# Mutating a minibinder against the small subunit of assimilatory nitrite reductase

Ile69 offers a binder a branched hydrophobic side chain on a strand of the target, the small subunit of bacterial assimilatory nitrite reductase [NAD(P)H].

Target sequence: MEALENAVSDLNVTPVWKRLCLMEEIPRLGSRVVKSSAGDLAVFRTADDEVFAVHDKCPHKGGPLSQGIVHGRSVTCPLHSWKIDLTTGQAQAPDVGCTKPFRVKVEDGLVWLALG

Starting binder, 71 residues: QEIRPGRNLRAFAMYSANILKEERKNNDFKGDDAMYQALLRLLEPDMRETLQRMTPEEREEFFRIAEEYLQ

Computed backbone of the complex, before any changes:
Amino acid sequence: MEALENAVSDLNVTPVWKRLCLMEEIPRLGSRVVKSSAGDLAVFRTADDEVFAVHDKCPHKGGPLSQGIVHGRSVTCPLHSWKIDLTTGQAQAPDVGCTKPFRVKVEDGLVWLALG
Amino acid sequence: QEIRPGRNLRAFAMYSANILKEERKNNDFKGDDAMYQALLRLLEPDMRETLQRMTPEEREEFFRIAEEYLQ
């Protein structure tokens, strides 16, 4: 039953929102790493208090984006300087690749994450 | 669900320390102000803006970490 429900939730238009933490617990220009059934996710907080979530895995060689440099709405992997757009999960040209983005929202100071 | 901290500030501090090591001939980086002025000159614009948008508390921690890597 749970395995089927998880598969159906991937096909639904209504996501399953999971409560994570207070936004204030995510450092500005930083991130928190969330272990999940979808793998490790990096949840970033920008200088403008926007929150974004992607797989904690650079599309180049799989390095953790939670150890990259957060600037604007992007994170740059320090190993090879791939710049990943946090809104889309896509690498900035000329680099090619993406990391999966996940929906995240902030309501009443709480961060919610959708895995579906 | 397990949640653990990222290390983004540490990554930027390490990146910046490596840039400052390339300036080792000017081995008079004493204190955060000298390092800050050097980085304003040496960082590419996006990274420079990131440094400039830090709060004083964030910047103090940034340079504490950067000095670890300069040792």

All structures and outcomes here came from calculations on the modelled interface, and none was measured in the laboratory.

Initially, the binder's Phe12, Tyr15 and Met47 gathered around target Ile69. Its N-terminal loop ran along target Arg32 to Lys35, and helix 3 lay across target Leu29 and His71. Each trial mutated the best binder so far, the incumbent, and was compared with it.

## Trial 1: R4G and N8Q

R4G with N8Q was predicted to weaken binding greatly. Loop residue Arg4 had formed a salt bridge with target Asp40, while Asn8 in helix 1 hydrogen-bonded to the target backbone at Ser31, Leu65, Ser66 and Gly68. The variant could not be placed reliably. Glutamine's extra methylene may have pushed the amide out of register, although neither mutation was tested alone.

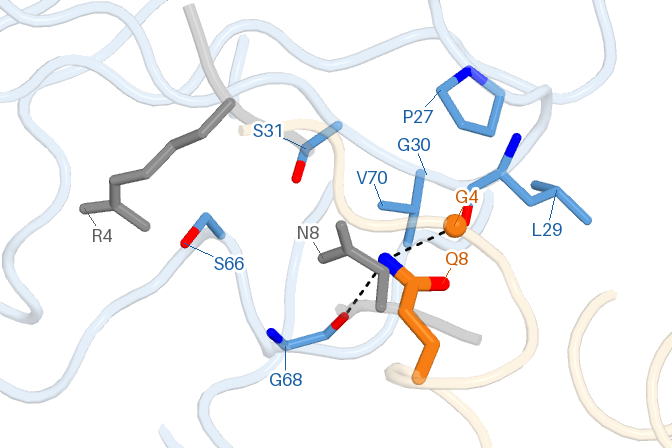
N8Q and R4G near target Ser31, Ser66 and Gly68, with old side chains gray, new ones orange and target residues blue. Throughout, dashed lines are the polar contacts of just the one model drawn; the text counts only contacts that most of the models share.

## Trial 2: R4G, R7Q and D46S

Combining R4G, R7Q and D46S gave a better predicted binder, which became the incumbent. In helix 3, Ser46 hydrogen-bonded to target His71, and binder Glu44 took over Asp46's salt bridge with target Lys83. The binder shifted, with Gly4 and Gln7 only grazing the target where the arginines had made backbone hydrogen bonds. The credit could not be divided, but R4G's presence here pointed to N8Q as the likelier problem earlier.

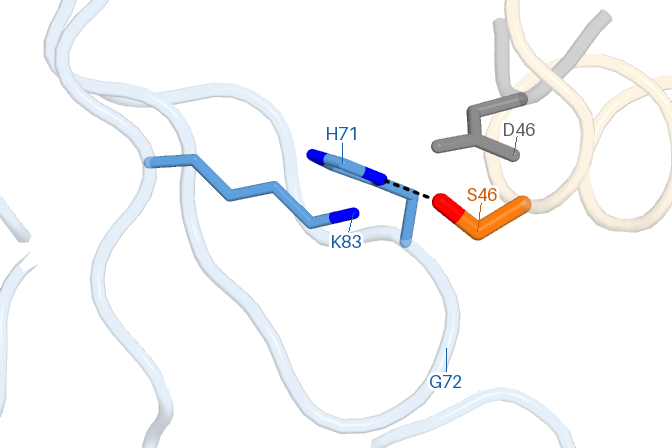
D46S beside target His71, Gly72 and Lys83.

## Trial 3: N8S, F12E and R53E

N8S, F12E and R53E together ranked far worse, leaving no trustworthy binding mode. Serine may have been too short for Asn8's hydrogen bonds, and Glu12 put a charge where phenylalanine had covered target Ile69. Glu53 could also have repelled target Asp48, previously Arg53's salt-bridge partner.

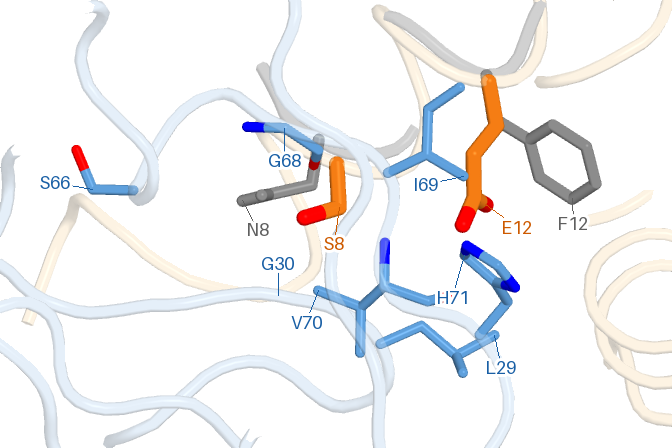
N8S and F12E overlaid on the earlier pose, near target Ser66, Gly68 and Ile69.

## Trial 4: S46L

S46L alone was expected to reduce affinity sharply. Ser46 had rested against target His71 and hydrogen-bonded to it, whereas the variant had no dependable placement. Leucine removes the hydroxyl and adds bulk, so this spot appeared to suit a small polar side chain.

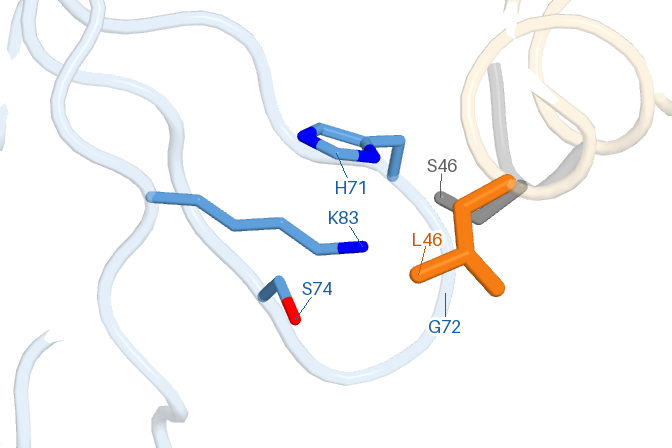
S46L overlaid on the earlier pose, beside target His71 and Lys83.

## Trial 5: Q7H and T50W

The Q7H and T50W pair was predicted to impair binding. His7 met target Gln67 more fully than glutamine had. Trp50 kept threonine's contact with target Leu29 and exchanged His71 for Ile69 and the Val70 backbone. Meanwhile, binder Asn8 lost target Gly30 and Ser31, suggesting that accommodating the rings disturbed its fit.

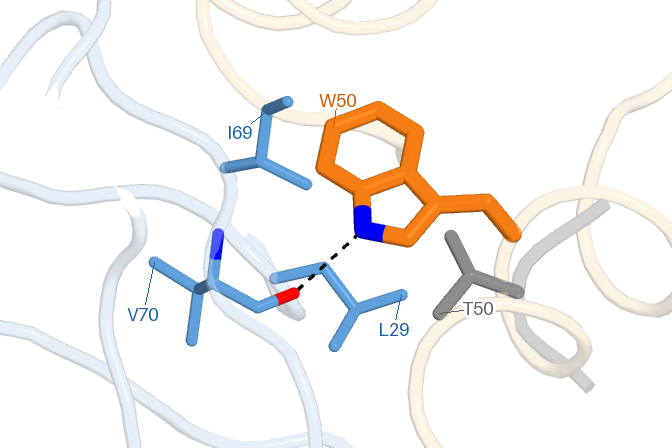
T50W near target Leu29, Ile69 and Val70, with the old binder superimposed on the new pose.

## Trial 6: I3Q, A11V and E44L

I3Q, A11V and E44L made a poorer predicted binder. In helix 1, Val11 reached target Pro78, whereas alanine had only brushed Gln67 to Ile69. However, Gln3 gave up isoleucine's contact with target Val33, and uncharged Leu44 could not keep the salt bridge to target Lys83. Those losses may have outweighed the added contact.

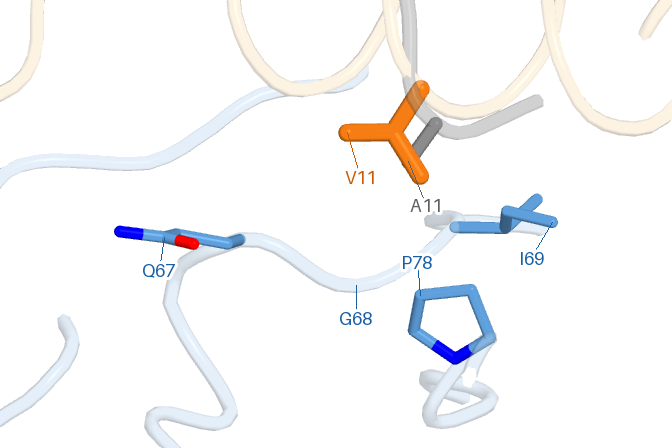
A11V among target Gln67, Gly68, Ile69 and Pro78.

## Trial 7: Q1F and I3L

With Q1F and I3L, the design ranked far worse. Gln1 and Ile3 had lain against target Lys35 and Val33, respectively, and no credible complex emerged after the change. The loop may have been sensitive to side-chain shape, but the contacts did not explain so large a drop.

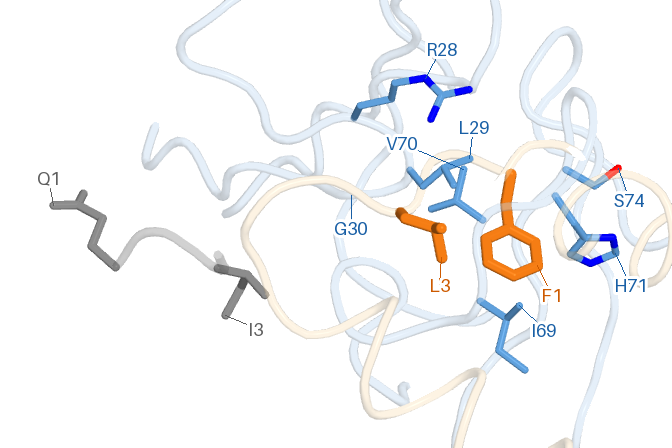
Q1F and I3L overlaid on the earlier pose, with target Leu29, Ile69 and His71.

## Trial 8: A11S and S46D

A11S plus the reversion S46D was predicted to weaken binding severely. Ser11 added a hydrogen bond to the backbone of target Gln67. Asp46 reclaimed target Lys83, but Glu44's salt bridge and the hydrogen bond to target His71 disappeared. Either that exchange or the cost of stripping water from a new hydroxyl at position 11 could have been responsible.

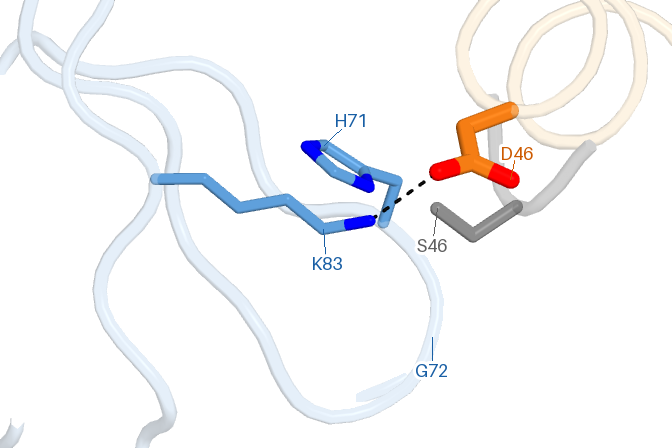
S46D next to target His71, Gly72 and Lys83.

## Trial 9: Q1L and M54Q

Q1L with M54Q was expected to reduce affinity. Leu1 traded target Lys35 for Leu20, Val34 and Ser36, while Gln54 lost methionine's light touch on target Arg28 and Leu29. Target Arg28 also lost its bonds to binder Arg53 and Glu58, which perhaps cost more than the new hydrophobic contacts returned.

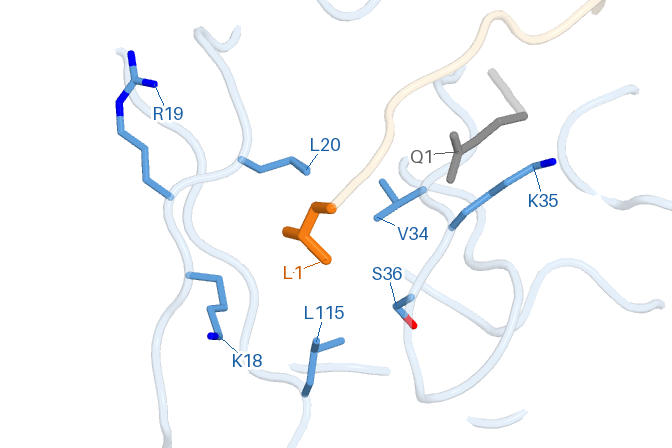
Q1L near target Leu20, Val34 and Ser36, with the old binder superimposed on the new pose.

## Trial 10: Q1L and E2F

Q1L with E2F left predicted binding essentially unchanged, so the incumbent stayed. Phe2 replaced glutamate's salt bridge to target Arg32 with nonpolar contact across Leu20, Cys21, Arg32 and Val34. Binder Leu1, Gly4, Gly6 and Gln7 gained backbone hydrogen bonds, while Pro5 left target Pro27. Gains and losses apparently cancelled.

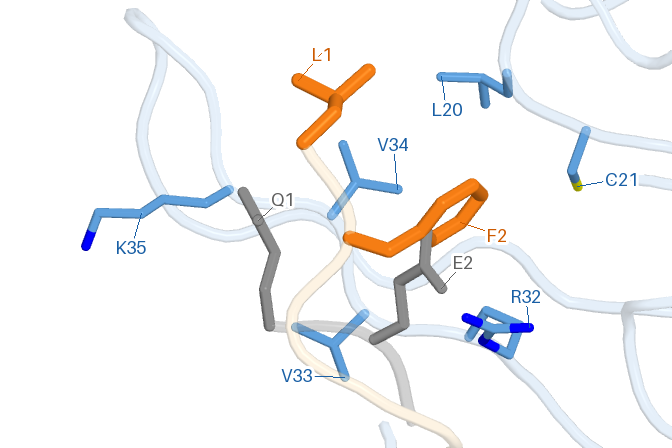
E2F and Q1L near target Leu20, Arg32 and Val34, with the old binder superimposed on the new pose.

## Trial 11: N8T and E44L

N8T and E44L produced a much poorer predicted binder, whose position on the target was uncertain. Short, branched threonine probably could not reproduce Asn8's hydrogen bonds to the backbone of target Ser31, Ser66 and Gly68. Leu44 also removed the charge that had paired with target Lys83, so either mutation could have contributed.

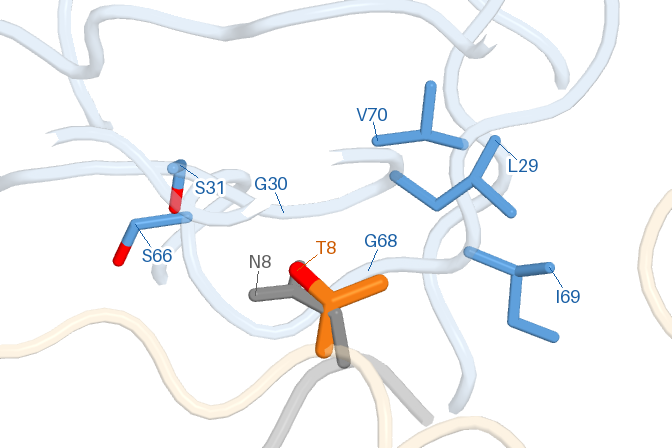
N8T among target Gly30, Ser31, Ser66 and Gly68.

## Trial 12: E2N and T50V

E2N with T50V was predicted to strengthen binding, and both were carried forward. Asn2 gave up the salt bridge to target Arg32 but hydrogen-bonded to the backbone of target Glu25 and touched Pro27. Val50 kept threonine's neighbors, target Leu29 and His71, and a methyl in place of the hydroxyl plausibly suited the leucine. Binder Ile3 gained contacts and Asn8 lost some, but neither mutation's share was isolated.

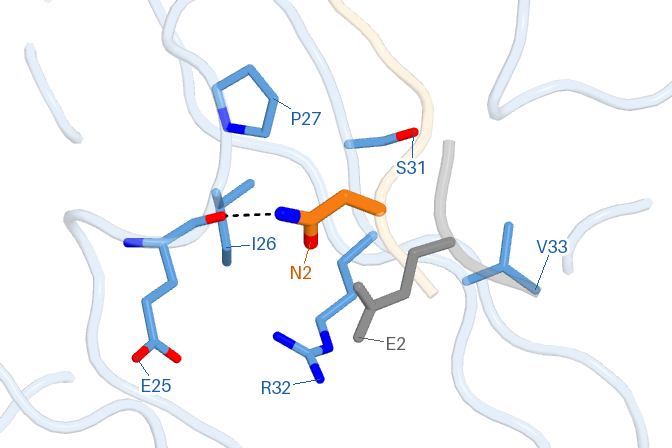
E2N beside target Glu25, Pro27 and Arg32.

## Trial 13: D33E

D33E ranked worse than the new incumbent. Neither aspartate nor glutamate at this helix 2 position made lasting contact with the target, so the contacts offered no explanation.

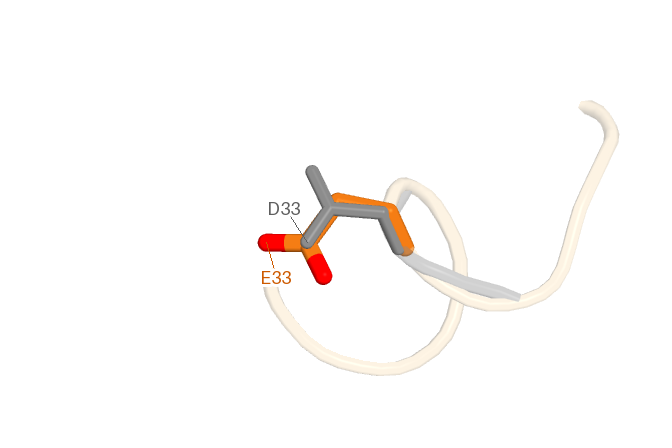
D33E, with no target residue close enough to draw.

## Trial 14: Q1H

Q1H was predicted to impair binding. Gln1 had paired backbone to backbone with target Val33, but His1 found no stable partner. Binder Asn2 and Ile3 also lost their hydrogen bonds to target Glu25 and Ser31, as though the terminal change had loosened the adjoining loop.

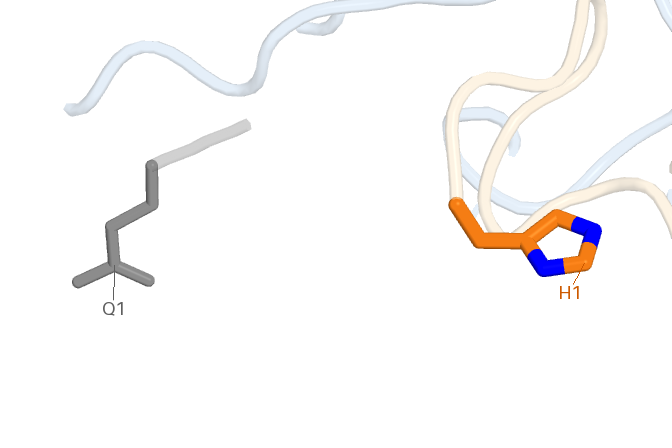
Q1H, with the old binder superimposed on the new pose and no target residue near enough to show.

## Trial 15: P5S, Y15E and R53L

P5S, Y15E and R53L were expected to reduce affinity greatly, and no convincing complex was obtained. Pro5 had touched target Pro27, Tyr15 had covered target Ile69 and Ser81, and Arg53 had hydrogen-bonded to the backbone of target Ala47. A carboxylate beside hydrophobic Ile69 was a plausible cause, as was the loss of arginine's hydrogen bond.

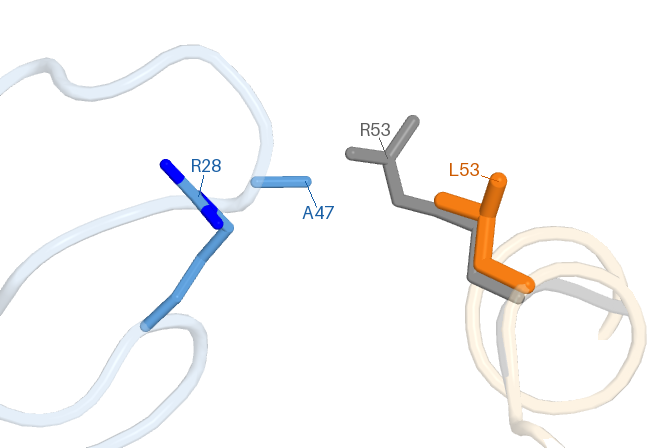
R53L overlaid on the earlier pose, near target Arg28 and Ala47.

## Trial 16: Q1R and R53Y

The variant carrying Q1R and R53Y was a poorer predicted binder. Arg1 preserved the backbone pairing with target Val33. In helix 3, Tyr53 leaned on target Leu29 and Ala47 but lacked arginine's hydrogen bond to the latter. That bond may have mattered, although an effect of Arg1 could not be excluded.

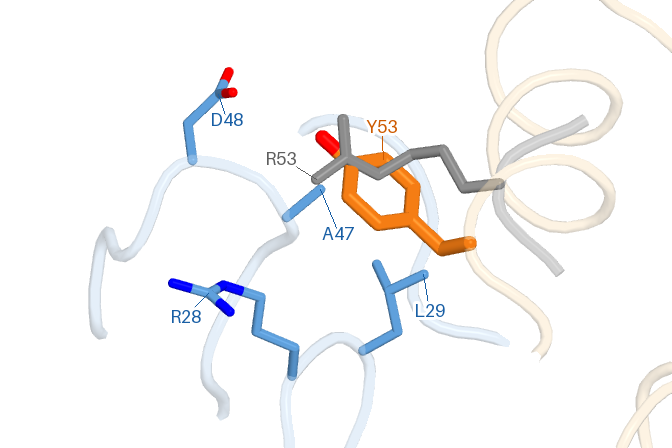
R53Y among target Arg28, Leu29, Ala47 and Asp48.

## Trial 17: P5S

On its own, P5S was predicted to improve binding and was kept. Ser5 lost proline's contact with target Pro27, but neighboring Gly4 gained backbone hydrogen bonds to target Arg28 and Leu29, and Gln7 settled against target Gln67. Binder residues 1 to 3 gave up hydrogen bonds. Removing proline's ring probably freed the loop to rearrange, and the result made Y15E or R53L the likelier liability in trial 15.

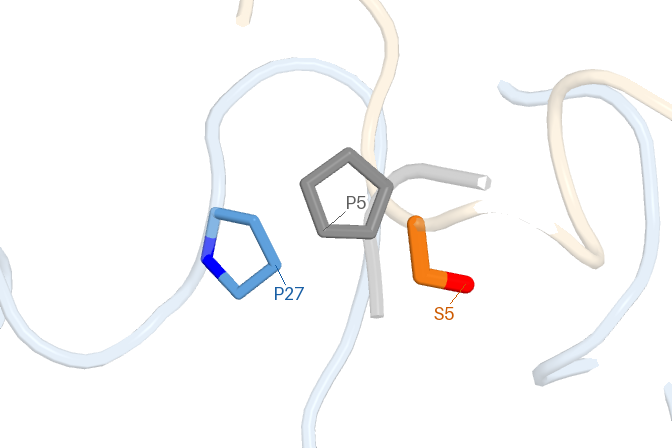
P5S beside target Pro27.

## What this target wants from a binder

The best design came from trial 17 and carried E2N, R4G, P5S, R7Q, D46S and T50V. It ranked far better than the start, with a confidently predicted interface.

Final sequence: QNIGSGQNLRAFAMYSANILKEERKNNDFKGDDAMYQALLRLLEPSMREVLQRMTPEEREEFFRIAEEYLQ

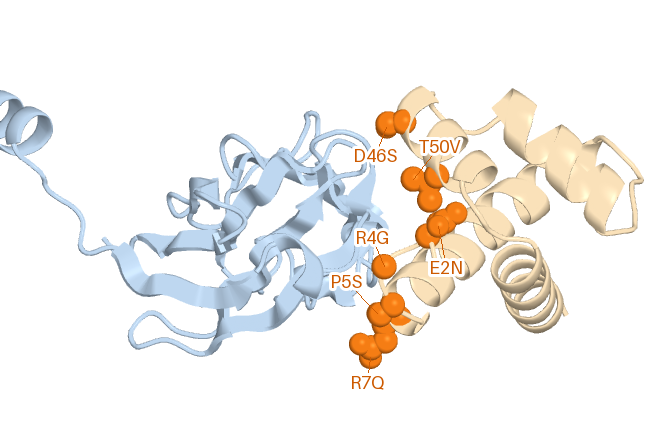
The final complex, with the target pale blue, the binder pale orange and side chains that differ from the start as orange spheres.

The predictions favored a hydrophobic center, with binder Phe12, Tyr15 and Met47 around target Ile69, Val50 against target Leu29 and His71, and small Ala11 against target Gly68. Around it, they favored closely fitted polar groups: Asn8's amide at the backbone of target Ser66 and Gly68, Gln7 at target Gln67, small Ser46 at target His71, and acidic Glu44 opposite target Lys83. The preferred loop had flexible Gly4 and Ser5, with Gly4 bonded to the target backbone, and Arg53 remained beside target Ala47.

The predictions disfavored leucine at binder position 46, histidine at 1 and glutamate at 33, each tested alone. Combined mutations also argued, less directly, against replacing Asn8, Glu44 or Arg53, putting acids at 12 or 15, or placing tryptophan at 50. Extra contacts often failed to improve the ranking when existing hydrogen bonds or salt bridges were lost along the way.